The target is a Hyphomicrobiales response regulator with CheY-like receiver, AAA-type ATPase and DNA-binding domains, and this sequence may cover just one domain: MRILILEDDPWIATDLQAILESEGHEIVDSLSSLDEAFRHLDDGFDCALLDIDVIGGKSFGVAEALAARRIPFVFVSASQPSDLPQTLRQAAFVAKPFEERTLLESVDHLSLNRLPC

The starting design is a 69-residue minibinder: SKRKKIKAFFEMAEFISKLNPKKAAEYQAAAERFAKRVEESDDPQAIIRLQTPVIALYSPKEAEKFVNV

Structure prediction before any mutation:
Amino acid sequence: MRILILEDDPWIATDLQAILESEGHEIVDSLSSLDEAFRHLDDGFDCALLDIDVIGGKSFGVAEALAARRIPFVFVSASQPSDLPQTLRQAAFVAKPFEERTLLESVDHLSLNRLPC
Amino acid sequence: SKRKKIKAFFEMAEFISKLNPKKAAEYQAAAERFAKRVEESDDPQAIIRLQTPVIALYSPKEAEKFVNV
């Protein structure tokens, strides 16, 4: 699957990319800020992994823009799922620190429920 | 050597954990995954090449541990 990553810590972004590529996914974008994310929403990816706290603020607006485009996503964050706004409470969520298997299963679940992701 | 570079991942994780203690567990988990990939890889240098520019963002001194002469 083609994946966009939004994560502002380069060490963590590299970890996510390596995990996903080891399972045959392609990383189309690895972005660190809200401004970058909003400019790249139409880059032809199947799903996104979103940290909540990135350069520029919280990624909730990016998540809502993806939902409007019917692009599936998962939050990957040290925040709590209860911290999500009401419109995003049902979003897929992977808590940091995570196990590789948990991340991969969450991504696979996105493709099972939608168009290829 | 593989062992020195694996050791450097864990040393880097400790270093950047001091810069951002809230992420210490995330950094340790990532270092463990990087080390495992290097240990199991037929081309460990490819993994190290991906990491060296990233490490340089935190510390050019620590990145020197990954540069092959």
């Amino acid at each position: 699957m083609r994946i966009l990553i939004l994560e502002d810590d380069p060490w963590i972004a590299t970890d996510l990319q390596a995990i996903l590529e080891s399972e045959g996914h392609e990383i189309v974008d690895s972005l660190s800020s809200l401004d970058e994310a909003f400019r790249h929403l139409d880059d032809g990816f199947d799903c996104a992994l979103l940290d909540i706290d990135v350069i520029g603020g919280k990624s909730f607006g990016v998540a809502e823009a993806l939902a409007a485009r019917r692009i599936p996503f998962v939050f990957v964050s040290a925040s709590q799922p209860s911290d999500l706004p009401q419109t995003l409470r049902q979003a897929a969520f992977v808590a940091k620190p995570f196990e590789e298997r948990t991340l991969l299963e969450s991504v696979d679940h996105l493709s099972l429920n939608r168009l290829p992701c | 050597s593989k062992r020195k570079k694996i050791k450097a991942f864990f040393e880097m994780a400790e270093f950047i954990s001091k810069l951002n203690p809230k992420k210490a567990a995330e950094y340790q988990a990532a270092a463990e995954r990087f080390a495992k990939r290097v240990e199991e890889s037929d081309d460990p240098q490819a993994i190290i090449r991906l990491q060296t520019p990233v490490i340089a963002l935190y510390s050019p001194k620590e990145a020197e541990k990954f540069v092959n002469v």

The site centers on a target helix bearing Pro10, Trp11, Ile12, Thr14, Asp15 and Ala18, flanked by loops carrying Asp9 and Lys96 through Phe98. All structures here are computed, so every effect on binding is a prediction rather than a measurement. Each variant edits the best binder so far, called the reference, and is compared with it.

## Positions 31 and 34

Binder Phe34 rests against target Trp11, Thr14 and Asp15, while Ala31 grazes Trp11. What happens with lysine in place of Ala31 and glutamine in place of Phe34?

Predicted affinity decreases sharply, and no reliable bound arrangement emerges. Polar side chains probably make poor neighbors for the target's tryptophan, though either edit could be responsible.

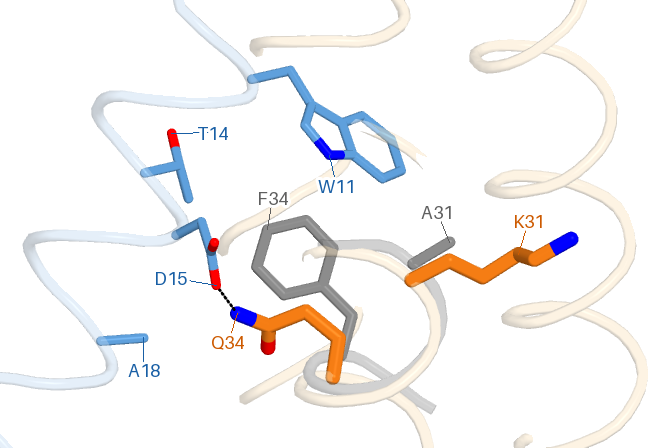
Lysine in place of Ala31 and glutamine in place of Phe34, with old side chains gray, new ones orange, and target Trp11, Thr14 and Asp15 blue. Dashes in these pictures mark polar contacts in a single prediction; some don't hold up in repeat predictions, and the text doesn't count them.

## Positions 16 and 51

What about leucine in place of Ile16, which contacts target Trp11, and leucine in place of Gln51, which hardly reaches Trp11 and Thr14?

The pair is predicted to boost binding greatly and becomes the reference. Leu16 keeps the Trp11 contact, Leu51 settles against Trp11 and Thr14, and binder Val54 now meets Trp11 too. Fuller nonpolar cover for that ring may explain the gain.

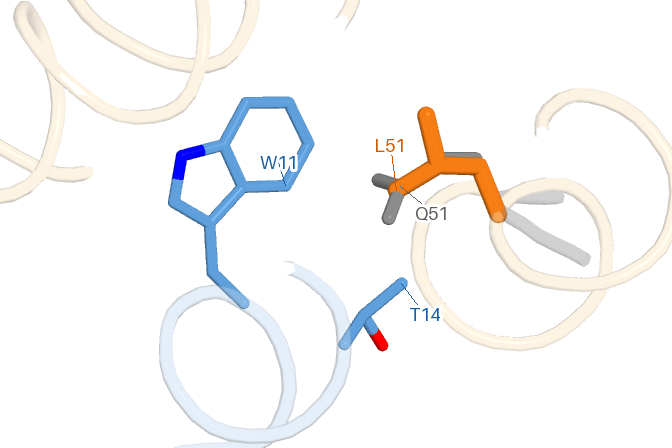
Leucine in place of Gln51, beside target Trp11 and Thr14.

## Positions 9 and 31

Binder Phe9 and Ala31 only skim target Trp11. Does it matter if we put tyrosine in place of Phe9 and glycine in place of Ala31?

These edits are predicted to destabilize the complex. Both new residues still skim Trp11, so contacts offer little explanation, although flexible glycine may weaken the binder's second helix.

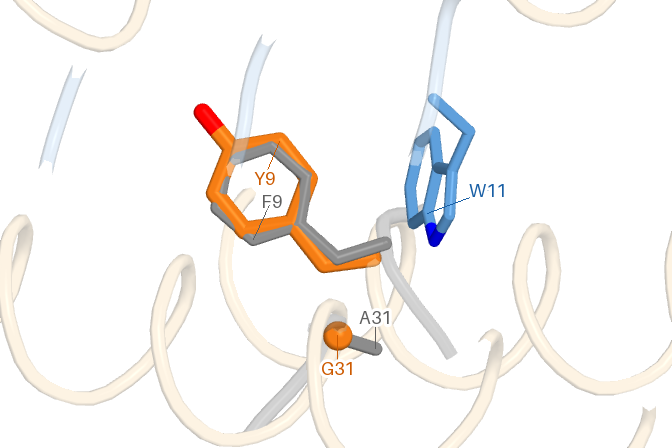
Tyrosine in place of Phe9 and glycine in place of Ala31, near target Trp11.

## Positions 16 and 27

Binder Leu16 touches target Trp11, while Tyr27 lies against Asp9, Trp11 and Ile12 and hydrogen-bonds to Asp9. What follows from isoleucine in place of Leu16 and phenylalanine in place of Tyr27?

Predicted affinity increases, and both edits carry forward. Ile16 still touches Trp11, and Phe27 keeps the packing without the Asp9 hydrogen bond, suggesting that the ring matters more than its hydroxyl. Binder Lys23 also gains a salt bridge to target Asp8.

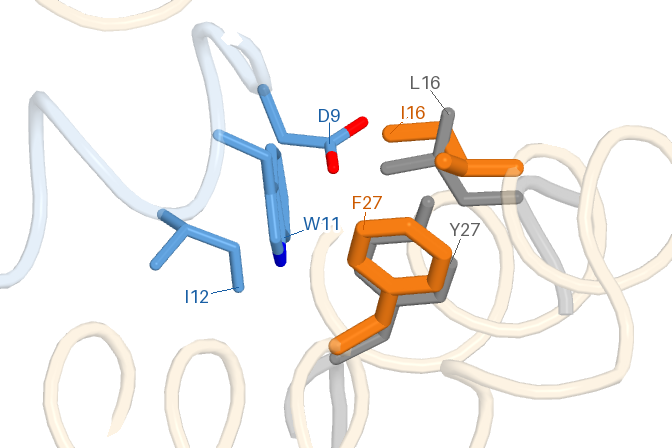
Isoleucine in place of Leu16 and phenylalanine in place of Tyr27, with target Asp9, Trp11 and Ile12.

## Positions 23 and 26

Binder Lys23 forms salt bridges with target Glu7, Asp8 and Asp9 and sits near Lys96, which pairs with binder Glu26. How do arginine in place of Lys23 and lysine in place of Glu26 fare?

They are predicted to diminish binding severely, leaving the binder's placement uncertain. Reversing the charge at position 26 plausibly turns attraction to target Lys96 into repulsion, though arginine may contribute.

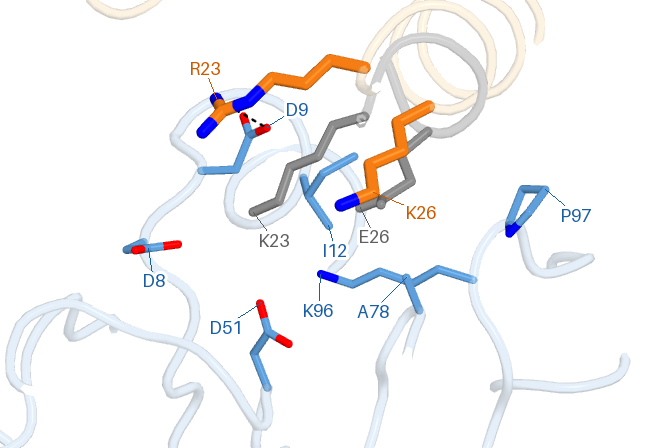
Arginine in place of Lys23 and lysine in place of Glu26, near target Asp8, Asp9 and Lys96.

## Positions 13, 26, 34 and 51

Binder Phe34 and Leu51 press on target Trp11, Ala13 brushes it, and Glu26 pairs with target Lys96. What comes of glutamine in place of Ala13, histidine in place of Glu26, valine in place of Phe34 and glycine in place of Leu51?

Predicted affinity decreases steeply, with no dependable model of the complex. Shrinking residues 34 and 51 probably uncovers Trp11, but the four effects cannot be separated.

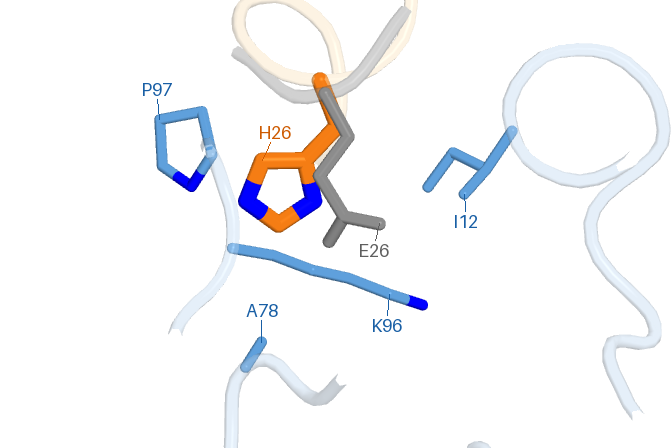
Histidine in place of Glu26, near target Ile12, Lys96 and Pro97.

## Positions 37 and 57

Binder Arg37 leans on target Ala18, and Leu57 on target Pro10. What changes with methionine in place of Arg37 and phenylalanine in place of Leu57?

Predicted affinity holds about level, so the reference stays. Each new side chain keeps the same partner, suggesting tolerant positions.

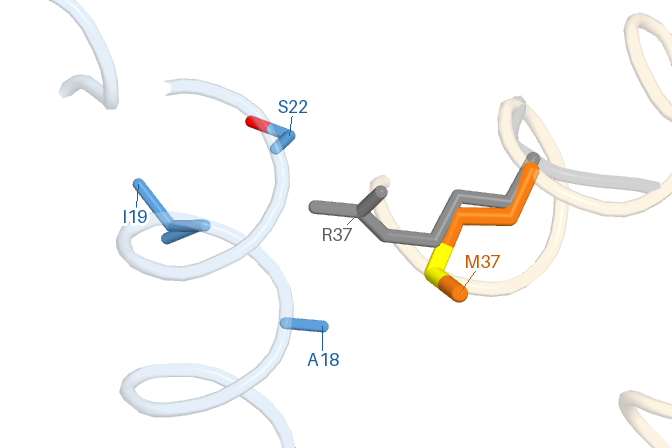
Methionine in place of Arg37, beside target Ala18, Ile19 and Ser22.

## Positions 9 and 16

Target Trp11 is touched lightly by binder Phe9 and more fully by Ile16. What do methionine in place of Phe9 and leucine in place of Ile16 do?

Together they are predicted to stabilize the complex, giving a new reference. Their own contacts look unchanged, while binder Ala30 gains contact with Trp11 and Val54 loses it. The cause is unclear, as swaps in both directions at position 16 have accompanied gains.

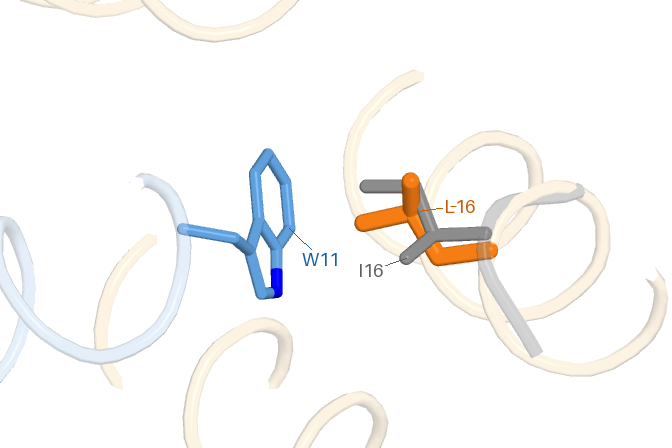
Leucine in place of Ile16, beside target Trp11.

## Positions 33 and 51

Binder Arg33 forms a salt bridge with target Asp15, touches Ile19 and hydrogen-bonds to the Phe98 backbone, while Leu51 covers Trp11 and Thr14. What results from glutamine in place of Arg33 and phenylalanine in place of Leu51?

The variant is predicted to destabilize the complex greatly and cannot be placed with confidence. Neutral glutamine cannot form the salt bridge, and phenylalanine may crowd Trp11. Either could account for the loss.

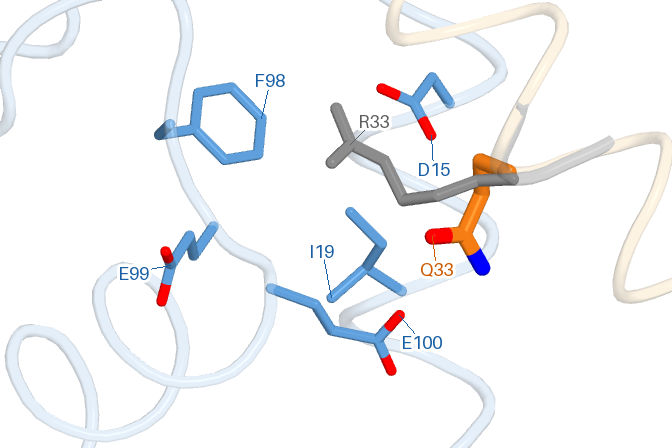
Glutamine in place of Arg33, overlaid on the reference pose near target Asp15, Ile19 and Phe98.

## Positions 29 and 37

Binder Ala29 just reaches target Pro97, while Arg37 touches target Ala18 and hydrogen-bonds to its backbone. How about serine in place of Ala29 and glutamate in place of Arg37?

Predicted binding is essentially unchanged, and neither edit is kept. Ser29 grazes Pro97 and Phe98, and Glu37 scarcely meets Ala18, so the arginine's hydrogen bond seems dispensable.

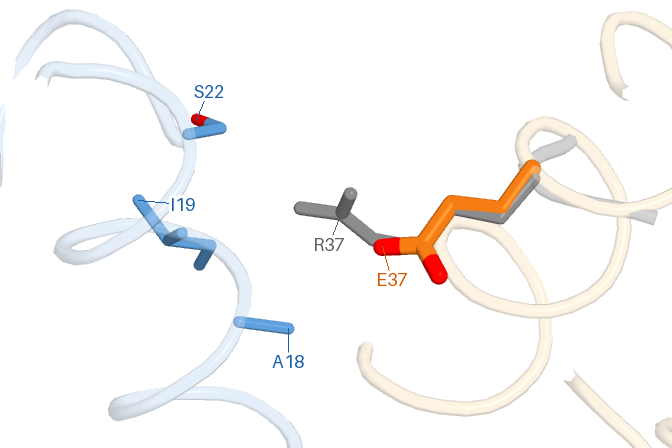
Glutamate in place of Arg37, near target Ala18, Ile19 and Ser22.

## Positions 25 and 57

Binder Ala25 sits against target Pro97, and Leu57 against target Pro10. What is the effect of arginine in place of Ala25 and lysine in place of Leu57?

Predicted affinity barely moves, and the reference stands. Arg25 makes only glancing contact with Pro97, while Lys57 still meets Pro10, perhaps through its hydrocarbon stem.

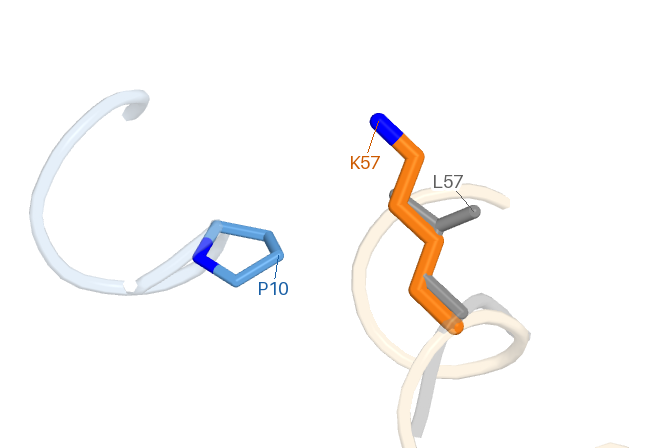
Lysine in place of Leu57, beside target Pro10.

## Positions 31 and 33

Binder Ala31 lies at the edge of target Trp11, and Arg33 engages Asp15, Ile19 and Phe98. Where do tryptophan in place of Ala31 and phenylalanine in place of Arg33 lead?

They are predicted to diminish binding drastically, and no convincing complex forms in the model. Phenylalanine cannot supply arginine's polar bonds, and tryptophan may be too large for position 31.

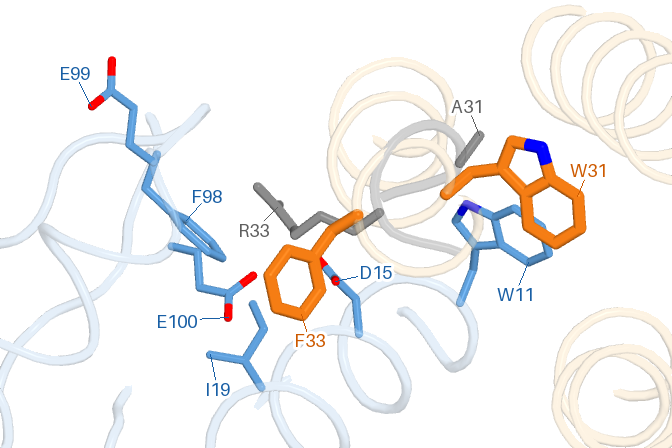
Tryptophan in place of Ala31 and phenylalanine in place of Arg33, overlaid on the reference pose near target Trp11, Asp15 and Phe98.

## Positions 4, 9, 26 and 27

Binder Lys4 has no lasting target contact, Met9 skims target Trp11, Glu26 meets Ile12 and Lys96, and Phe27 covers Asp9, Trp11 and Ile12. What happens with proline in place of Lys4, valine in place of Met9, threonine in place of Glu26 and tyrosine in place of Phe27?

The set is predicted to boost binding and becomes the reference. Tyr27 restores the hydrogen bond to Asp9, Thr26 keeps its neighbors without the Lys96 salt bridge, and Pro4 and Val9 add no contacts. The hydroxyl may help here, but its earlier removal also accompanied a gain, so no single edit earns the credit.

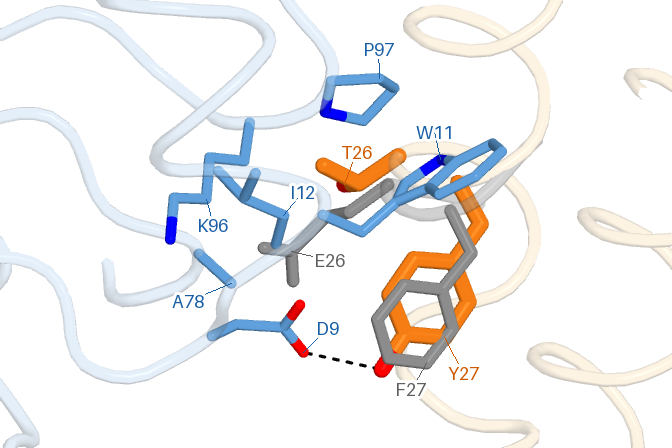
Threonine in place of Glu26 and tyrosine in place of Phe27, with target Asp9, Trp11, Ile12 and Lys96.

## Positions 50 and 51

Binder Leu50 contacts target Thr14, and Leu51 target Trp11. How does the complex respond to isoleucine in place of Leu50 and tyrosine in place of Leu51?

Predicted affinity decreases greatly. Ile50 shifts to Trp11, Tyr51 finds no stable partner, and binder Ile55 loses Trp11. As with phenylalanine earlier, a ring at position 51 may fit poorly.

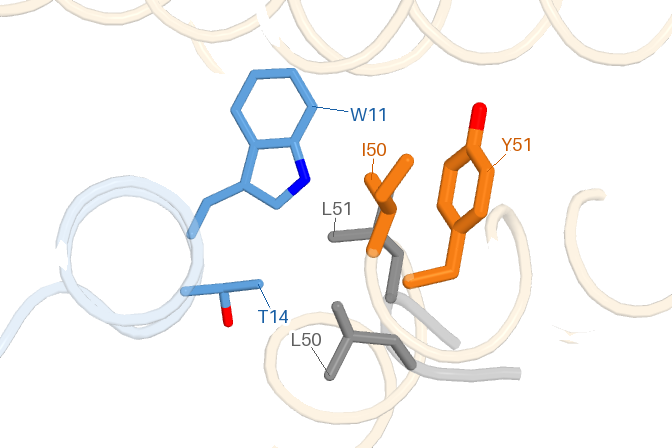
Isoleucine in place of Leu50 and tyrosine in place of Leu51, near target Trp11 and Thr14, with the old binder overlaid on the new pose.

## Positions 26 and 43

Binder Thr26 touches target Ile12 and Lys96, while Asp43 sits in a loop without consistent target contact. What about serine in place of Thr26 and asparagine in place of Asp43?

Predicted binding stays much the same, so the reference remains. Ser26 retains only Ile12, suggesting that contact with Lys96 adds little.

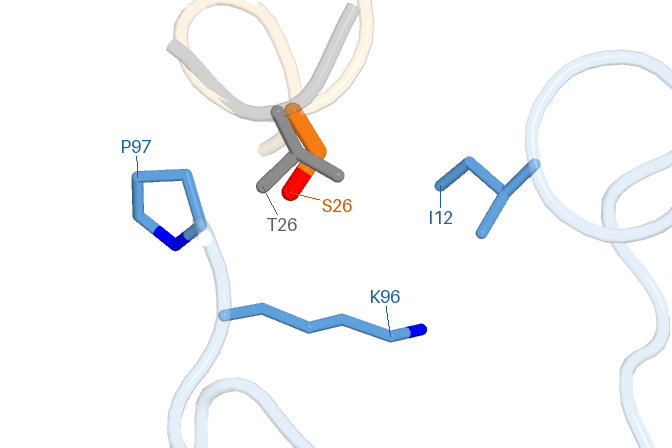
Serine in place of Thr26, near target Ile12, Lys96 and Pro97.

## Positions 26, 39, 48 and 67

Take serine in place of Thr26 again, beside target Ile12 and Lys96. What if it comes with leucine in place of Glu39, leucine in place of Ile48 and lysine in place of Val67, all lacking regular target contact?

Predicted affinity is about equal, and the edits are dropped. Ser26 merely brushes the target and the others gain no partners, so close packing at position 26 appears optional.

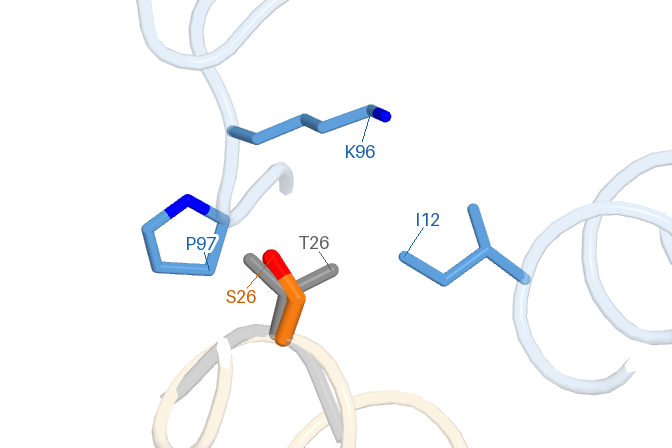
Serine in place of Thr26, with target Ile12, Lys96 and Pro97.

## Positions 54 and 58

Binder Val54 contacts target Pro10, Trp11 and Thr14, while Tyr58 rests on Pro10 and Trp11 and hydrogen-bonds to Asp9 and the Trp11 backbone. What do isoleucine in place of Val54 and tryptophan in place of Tyr58 bring?

They are predicted to destabilize the complex severely. Ile54 loses Pro10, and Trp58 holds none of the tyrosine's contacts. The added bulk probably disrupts the fit of the binder's third helix.

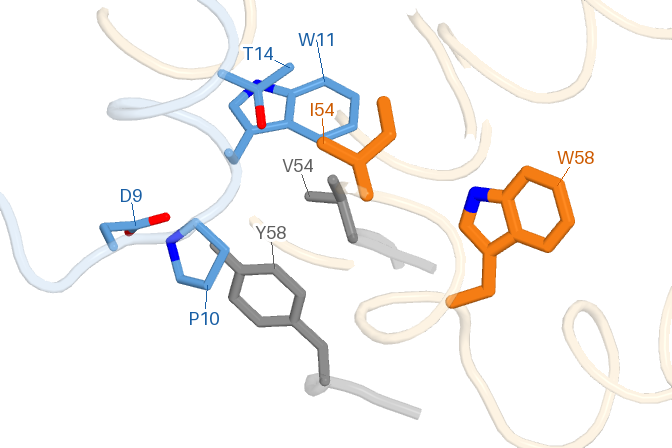
Isoleucine in place of Val54 and tryptophan in place of Tyr58, with target Asp9, Pro10, Trp11 and Thr14.

## What the predictions favor

The best design carries Pro4, Val9, Leu16, Thr26 and Leu51, and its predicted affinity is far above that of the start: SKRPKIKAVFEMAEFLSKLNPKKAATYQAAAERFAKRVEESDDPQAIIRLLTPVIALYSPKEAEKFVNV

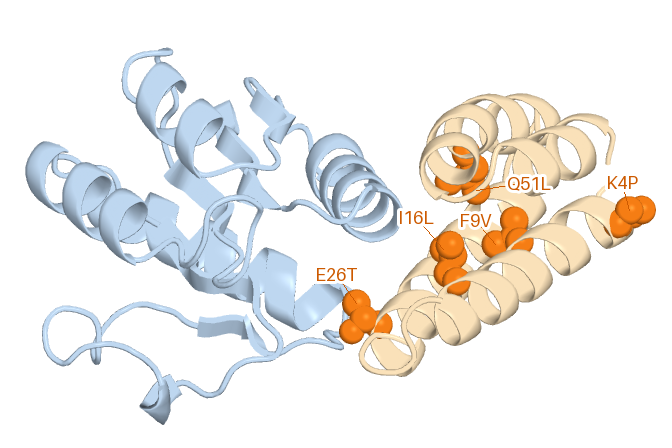
The final complex, with the target pale blue, the binder pale orange, and side chains that differ from the start as orange spheres.

Above all, the predictions favor a nonpolar enclosure for target Trp11, built from binder Met12, Leu16, Tyr27, Ala30, Phe34, Leu51, Val54, Ile55 and Tyr58. Leucine suits position 51, leucine or isoleucine suits 16, and tyrosine or phenylalanine suits 27. Around that core, they favor partners for the target's acidic residues: binder Lys23 and Tyr58 for Asp9, and Arg33 for Asp15.

Binder positions 25, 29, 37 and 57 tolerate the replacements tried, and 26 accepts small polar residues. The warnings all come from combined edits, but the predictions argue against replacing Ala31, Arg33 or Phe34, putting glycine or an aromatic ring at 51, enlarging 54 and 58 together, or placing a positive charge at 26, facing target Lys96.